Biochemist: The target is a possible transcriptional regulator from Actinomycetes: MGGPSGVSERAFTRRFLREVGVSPAAWRLRARLLAAIPMLRSQPVTRVASTLGYASPAAFSFAFSREFGMAPSAAGRREDTHR

The starting antibody Fv, numbered sequentially along each chain, is: VH: QVQLVQSGAEVKKPGSSVKVSCKASGGTFSSDIISWVRQAPGQGLEWMGWIMAGSGTTNYAQKFQGRVIITADESSNTAYMELNSLKSEDTAVYYCAKEPPPRRIFGFNDQLGGFAIWGQGTMVTVSS VL: DIVLTQTPLSLPVSLGDQASISCRSSQSLLDARGDTNLHWYLQKPGQSPKLLIYKVSNRFSGVPDRFSGSGSGTDFTLKISRVEAEDLGVYFCSQLSDEGTYTFGAGTKLELK

This is the structural model for those sequences.
Amino acid sequence: MGGPSGVSERAFTRRFLREVGVSPAAWRLRARLLAAIPMLRSQPVTRVASTLGYASPAAFSFAFSREFGMAPSAAGRREDTHR
Amino acid sequence: QVQLVQSGAEVKKPGSSVKVSCKASGGTFSSDIISWVRQAPGQGLEWMGWIMAGSGTTNYAQKFQGRVIITADESSNTAYMELNSLKSEDTAVYYCAKEPPPRRIFGFNDQLGGFAIWGQGTMVTVSS
Amino acid sequence: DIVLTQTPLSLPVSLGDQASISCRSSQSLLDARGDTNLHWYLQKPGQSPKLLIYKVSNRFSGVPDRFSGSGSGTDFTLKISRVEAEDLGVYFCSQLSDEGTYTFGAGTKLELK
Repeated sequence: MGGPSGVSERAFTRRFLREVGVSPAAWRLRARLLAAIPMLRSQPVTRVASTLGYASPAAFSFAFSREFGMAPSAAGRREDTHR
Repeated sequence: QVQLVQSGAEVKKPGSSVKVSCKASGGTFSSDIISWVRQAPGQGLEWMGWIMAGSGTTNYAQKFQGRVIITADESSNTAYMELNSLKSEDTAVYYCAKEPPPRRIFGFNDQLGGFAIWGQGTMVTVSS
Repeated sequence: DIVLTQTPLSLPVSLGDQASISCRSSQSLLDARGDTNLHWYLQKPGQSPKLLIYKVSNRFSGVPDRFSGSGSGTDFTLKISRVEAEDLGVYFCSQLSDEGTYTFGAGTKLELK
């Protein structure tokens, strides 16, 4: 997500954080990881990690768990939307 | 208020194994990622691996792959690190450590980062 | 693995001096979230390490404002504006990679002249 001409990426990020409370990169990472949830219902973790461009299933699992507080395998089996 | 309390010092012979425990309190263990870090006398810190306590998923440093086993028991809020085929070079203080719990900001986890919570350390001495 | 190189390995000081410790990484530490997971710890003899600075420049709770961190990419610095006796010990930098692996620098011993 780019800022206006003449504004550095770092200055834009600081302004975004101040106004939204989450960095643009954190928003993009969350969006990528949210996309994993429906995929996990029908595909193994290894395939989902590969499809989303993670270097390994462990790297994907680490990112997912830090973002959502649960393992990808648990998220794929859950039918309850209650967190 | 979050605490990690480790098992006591051990003296081992080469070729044997050691299993160190790390009991967590004051938080939600199933959400914890517990790391193990060791320090040989007079040396620096060396990360060995972590476990996601709720799922049992592990990640090991390449140096320890094949010799270290990290496990967790949710019923006792305890993580364990087992190191096999001990050598004199494995003489060290072994620590468990974790990051602070994340803050939630508009439904996001905001990780502060860094090992803010450390166990007291467990001295493991390997001597013939 | 990402290698962290600390300099100097030993830093003799007088109380009241400014101290500066460098940590350089073998590759950029900017992660997928846009964070730089470079952290600083102090370890006093016989104690567990204590977190001082997280994500380059953020002081952890209870850390005095005489400690400051800076840097970006591969080059990072910890500064102590006025060294006190309680600041003596070994300082470590650490990093967390996107693959969920940690490494530490070798440490810098801050000690009296």

Structural biologist: Every structure and binding outcome here is a computational prediction, not a measurement.

Biochemist: What do H:p.Ser31Thr and H:p.Phe108His do?

Structural biologist: They are expected to make little difference. In CDR-H3, H:Phe108 packs against the target's Val22, Trp27 and Arg30, whereas histidine only grazes Arg30. H:Thr31, like serine, brushes target Gly69, and H:Glu99 loses its salt bridge to target Arg66. The contacts don't explain why these losses are tolerated.

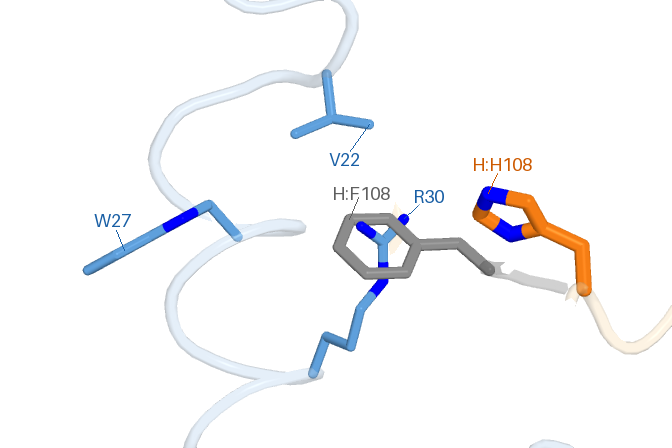
H:p.Phe108His beside Val22, Trp27 and Arg30, with the old side chain gray, the new orange and target residues blue. Throughout, dashed lines are the polar contacts of just the one model drawn; only those that persist from model to model count as bonds in the text.

Biochemist: And L:p.Arg33Ile with L:p.Ser97Leu?

Structural biologist: This mutant underperforms in silico and cannot be placed reliably. In CDR-L1, L:Arg33 lies against target Leu29 and forms a salt bridge with Glu67, which isoleucine cannot do. That may matter, though L:Ser97, bordering target Phe62, also grows.

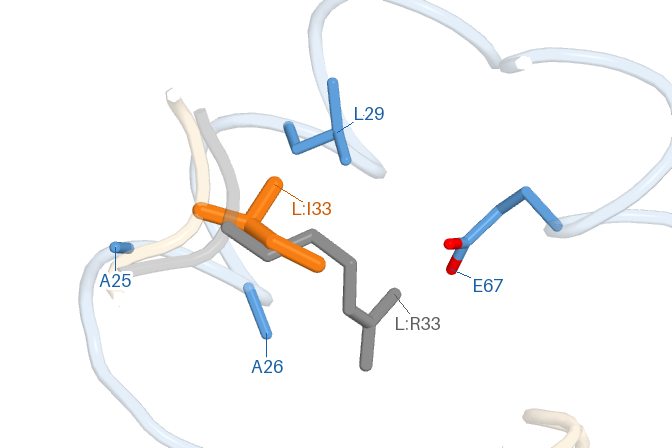
L:p.Arg33Ile laid onto the earlier pose, with target Leu29 and Glu67.

Biochemist: What about L:p.Asp98Ile and L:p.Gly100Leu?

Structural biologist: They are expected to hurt, and the pose is uncertain. Both original CDR-L3 residues skim target Phe62, so bulky hydrophobic replacements might crowd it or distort their loop.

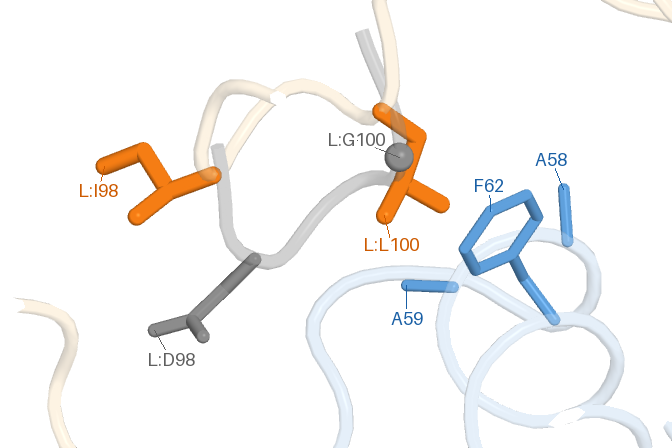
L:p.Gly100Leu and L:p.Asp98Ile near target Ala58, Ala59 and Phe62.

Biochemist: How do H:p.Ser55Thr and L:p.Leu96Gly fare?

Structural biologist: They are predicted to diminish binding, with no dependable pose. H:Ser55 in CDR-H2 only brushes target Ala71, but L:Leu96 packs against Phe62. Glycine removes that hydrophobic side chain, a plausible cause.

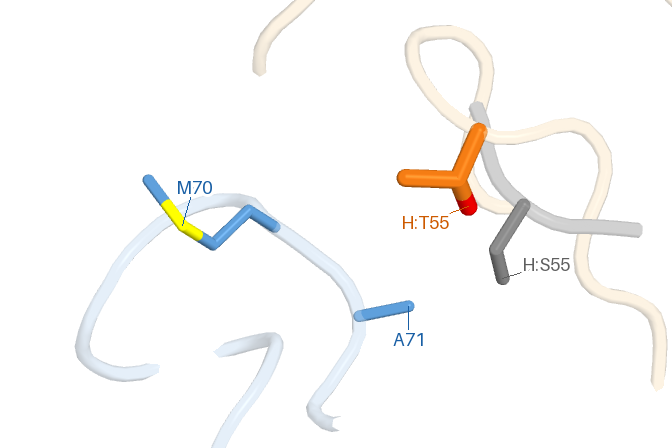
H:p.Ser55Thr near target Met70 and Ala71.

Biochemist: Suppose we combine H:p.Ser55Gly, H:p.Gln111Phe and L:p.Ala32Ser?

Structural biologist: That outperforms in silico and becomes the baseline. H:Phe111 packs on target Arg66 as glutamine did, and an aromatic face can suit arginine's flat, charged tip. H:Gly55 loses touch with the target, while L:Ser32 stays peripheral. The pose shifts, bringing H:Ile33 and H:Met52 against Arg66 but costing H:Asn109 its hydrogen bonds to the target backbone. No single replacement can take the credit.

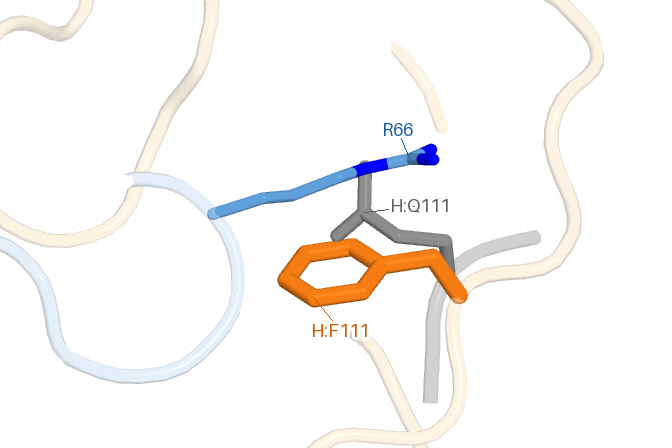
H:p.Gln111Phe with target Arg66.

Biochemist: From there, what about H:p.Ile105Gly, H:p.Asn109Gln and L:p.Glu99Asp?

Structural biologist: The trio is expected to hurt. H:Gly105 gives up isoleucine's packing on the target's Val20 and Val22, and the shorter L:Asp99 loses a hydrogen bond to Ser56. H:Gln109 trades backbone hydrogen bonds for packing on target Phe68. As the pose moves, the salt bridge between H:Glu99 and target Arg66 also breaks. The losses presumably outweigh the gains.

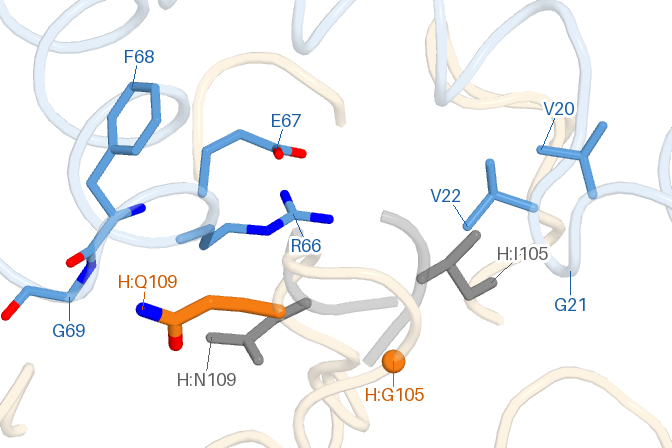
H:p.Asn109Gln and H:p.Ile105Gly with target Val20, Val22, Glu67 and Phe68.

Biochemist: And L:p.Leu96Phe with L:p.Glu99Leu?

Structural biologist: They underperform in silico. L:Phe96 keeps target Phe62 and reaches Arg66, but L:Leu99 cannot hydrogen-bond to Ser56. The binder also shifts, separating H:Phe106 from target Phe16 and H:Asp110 from its salt bridge with Arg30, which may cancel any benefit from the ring.

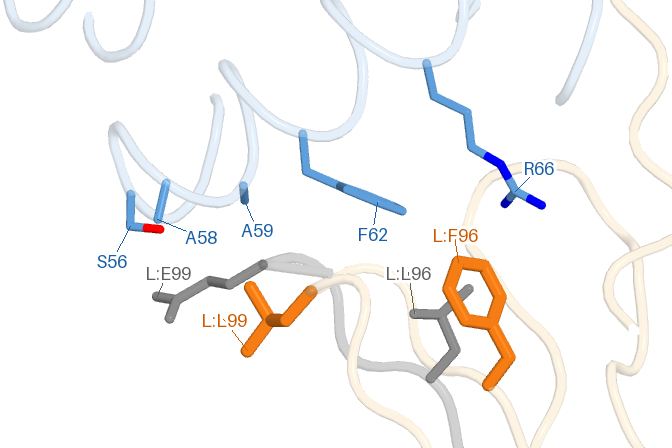
L:p.Glu99Leu and L:p.Leu96Phe with target Ser56, Phe62 and Arg66.

Biochemist: What happens with H:p.Thr57Ile and H:p.Asn109Tyr?

Structural biologist: This mutant is predicted to boost binding and becomes the baseline. H:Thr57 had no stable contact, whereas isoleucine rests on the target's helical Ala58 and Ser61. H:Tyr109 exchanges backbone hydrogen bonds to target Arg30 and Glu67 for packing on Phe68 and Gly69. In the adjusted pose, H:Ile33 meets target Phe62 and H:Trp50 meets Ala58. Broader nonpolar contact probably helps, though neither replacement is isolated.

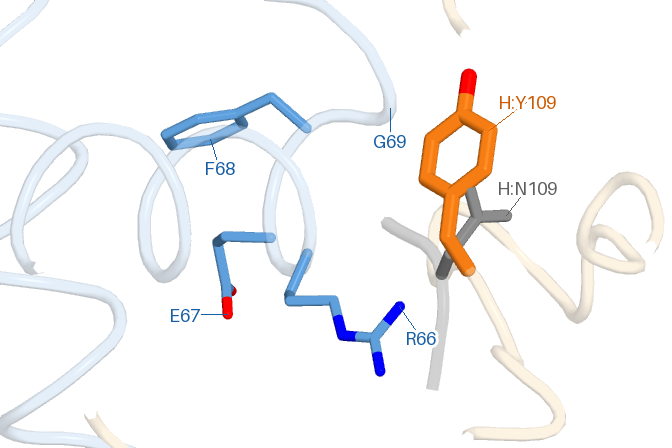
H:p.Asn109Tyr with target Glu67, Phe68 and Gly69.

Biochemist: What of L:p.Asn37Ser and L:p.Ser97Thr?

Structural biologist: They are predicted to leave binding about the same, so the baseline stays. Neither residue at L:37 engages the target, and L:Thr97 skims Phe62 much as serine does.

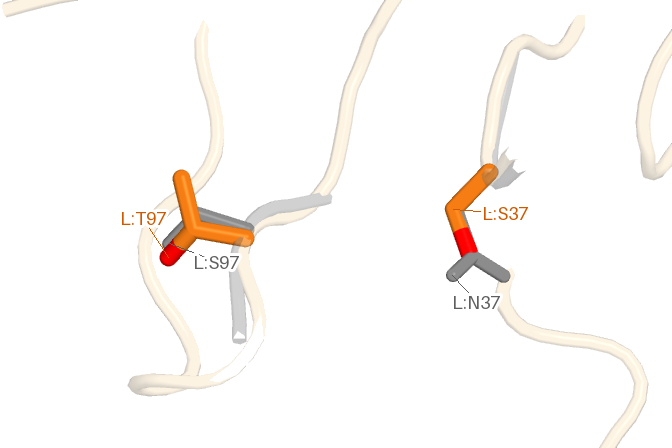
L:p.Ser97Thr and L:p.Asn37Ser, with the old binder laid onto the new pose and no target residue close enough to draw.

Biochemist: And H:p.Gly55Glu with H:p.Asn59Ile?

Structural biologist: They are expected to hurt badly. Glycine only grazed target Ser73, while H:Glu55 hydrogen-bonds to it and packs on Ala71. H:Ile59 keeps asparagine's contact with target Ala58, though H:Trp50 loses its own. The contacts hardly explain so large a drop; perhaps confining a charge or losing glycine's flexibility is costly.

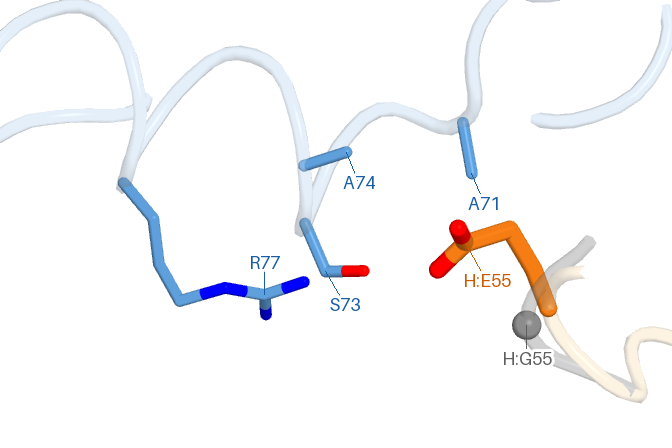
H:p.Gly55Glu near target Ala71 and Ser73, with the old binder laid onto the new pose.

Biochemist: How about H:p.Gly54Asn and L:p.Glu99Met?

Structural biologist: In silico, they match the baseline without displacing it. H:Asn54 turns glycine's glancing contacts into packing on target Ala71 and a hydrogen bond to Ser73. L:Met99 rests on target Ala59 as glutamate did, suggesting that this contact needs no charge.

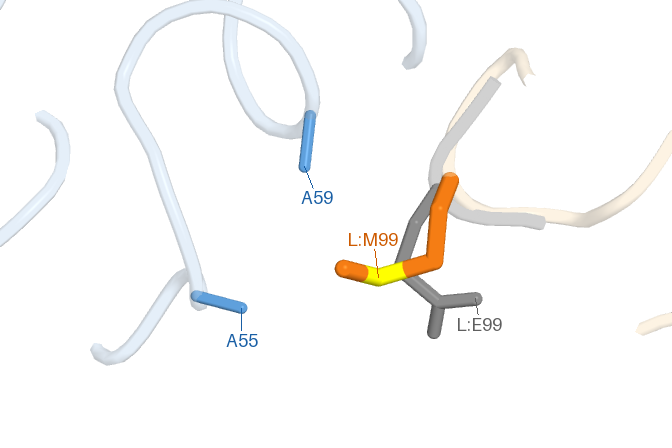
L:p.Glu99Met with target Ala55 and Ala59.

Biochemist: And H:p.Gly54Val with H:p.Thr58Val?

Structural biologist: They are expected neither to help nor to hurt. H:Val54 adds packing on the target's Ala71 and Ala74, while H:Val58, like threonine, just brushes Ala58. Extra contact at this edge seems to buy little.

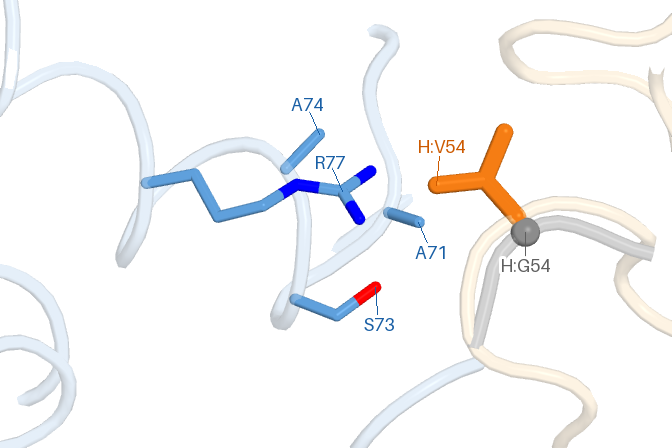
H:p.Gly54Val with target Ala71 and Ala74.

Biochemist: What do H:p.Met52Ile and H:p.Phe111Pro do?

Structural biologist: They are predicted to diminish binding. Both original residues pack on target Ser65, and both replacements lose it, although H:Ile33 moves in. H:Pro111 still touches target Arg66, but lacks the aromatic face and constrains the backbone. Either replacement could be responsible.

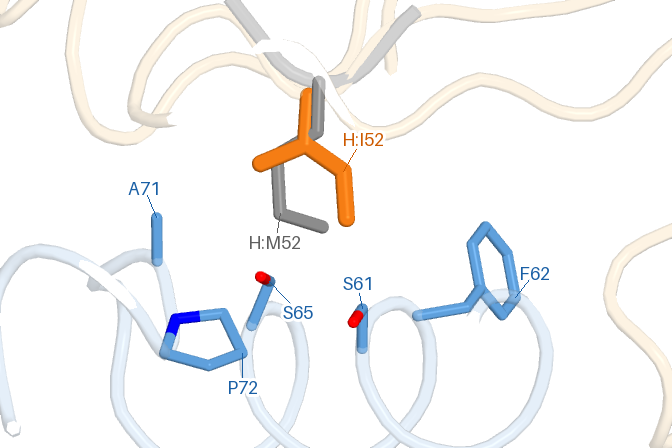
H:p.Met52Ile with target Ser61, Ser65 and Ala71.

Biochemist: What about H:p.Gly54Ser and H:p.Gly113Leu?

Structural biologist: The mutant underperforms in silico, although H:Ser54 gains a hydrogen bond to target Ser73 and H:Leu113 packs on Arg66, which glycine only grazed. Since H:54 tolerates larger residues, I suspect leucine crowds Arg66 or strains CDR-H3.

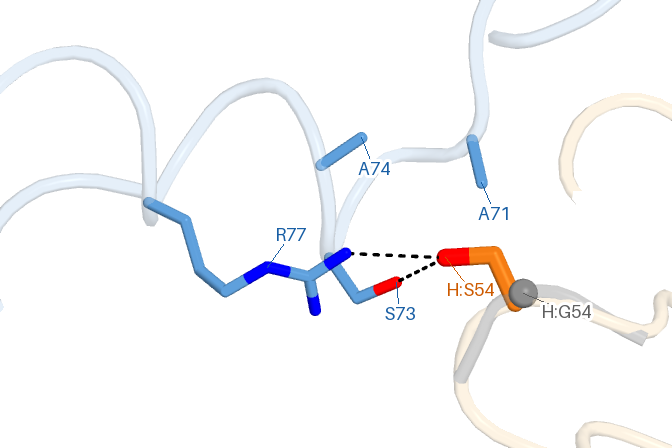
H:p.Gly54Ser with target Ala71 and Ser73.

Biochemist: And H:p.Leu112Thr with L:p.Ser97Thr?

Structural biologist: They are expected to help, and become the baseline. The contacts don't show why: neither residue at H:112 engages the target, and L:Thr97 still only skims Phe62. L:p.Ser97Thr appeared earlier in a neutral pair, hinting that H:Thr112 contributes, perhaps through the shape of CDR-H3.

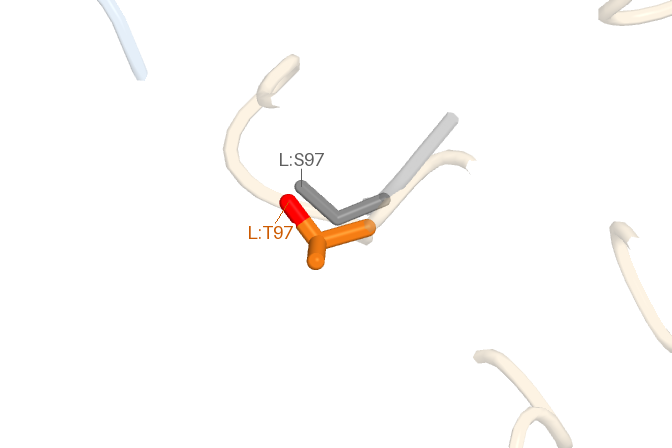
L:p.Ser97Thr, with no target residue close enough to draw.

Biochemist: Which design is best overall?

Structural biologist: That one, which far outperforms the start in silico, with moderate confidence in its interface. It carries H:p.Ser55Gly, H:p.Thr57Ile, H:p.Asn109Tyr, H:p.Gln111Phe, H:p.Leu112Thr, L:p.Ala32Ser and L:p.Ser97Thr: VH: QVQLVQSGAEVKKPGSSVKVSCKASGGTFSSDIISWVRQAPGQGLEWMGWIMAGGGITNYAQKFQGRVIITADESSNTAYMELNSLKSEDTAVYYCAKEPPPRRIFGFYDFTGGFAIWGQGTMVTVSS VL: DIVLTQTPLSLPVSLGDQASISCRSSQSLLDSRGDTNLHWYLQKPGQSPKLLIYKVSNRFSGVPDRFSGSGSGTDFTLKISRVEAEDLGVYFCSQLTDEGTYTFGAGTKLELK

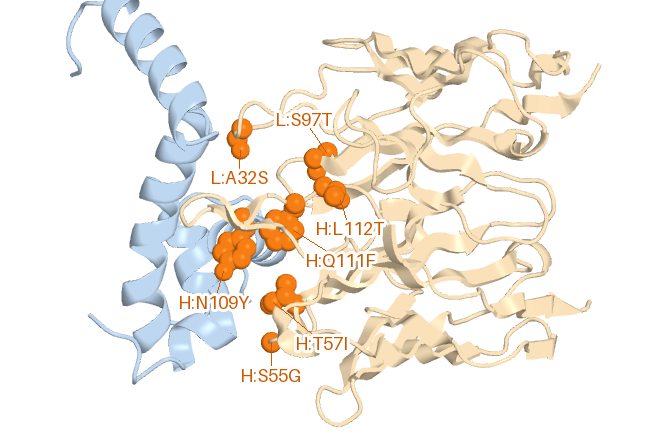
The final complex, with the target pale blue, the binder pale orange and side chains that differ from the start as orange spheres.

Biochemist: So what does this target want?

Structural biologist: The predictions favor hydrophobic cover for its helical stretch from Ala58 to Ser65, supplied by H:Ile33, H:Trp50, H:Met52, H:Ile57 and L:Leu96, with Phe62 at the center. They favor aromatics at H:111 against the target's Arg66 and H:109 against its Phe68. H:Phe108 covers target Val22, Trp27 and Arg30, though histidine is tolerated. Opposite charges complete the interface, with H:Glu99 meeting target Arg66 and L:Arg33 meeting Glu67.

Because the replacements come in groups, the cautions are tentative. The predictions favor keeping glycine at H:55, H:113 and L:100, and disfavor stripping the side chains from L:96 or H:105, removing the charge at L:33, or placing proline at H:111. Added contacts around target Ala71 and Ser73 bring no predicted gain on their own evidence, so a design should not be judged by how much it touches.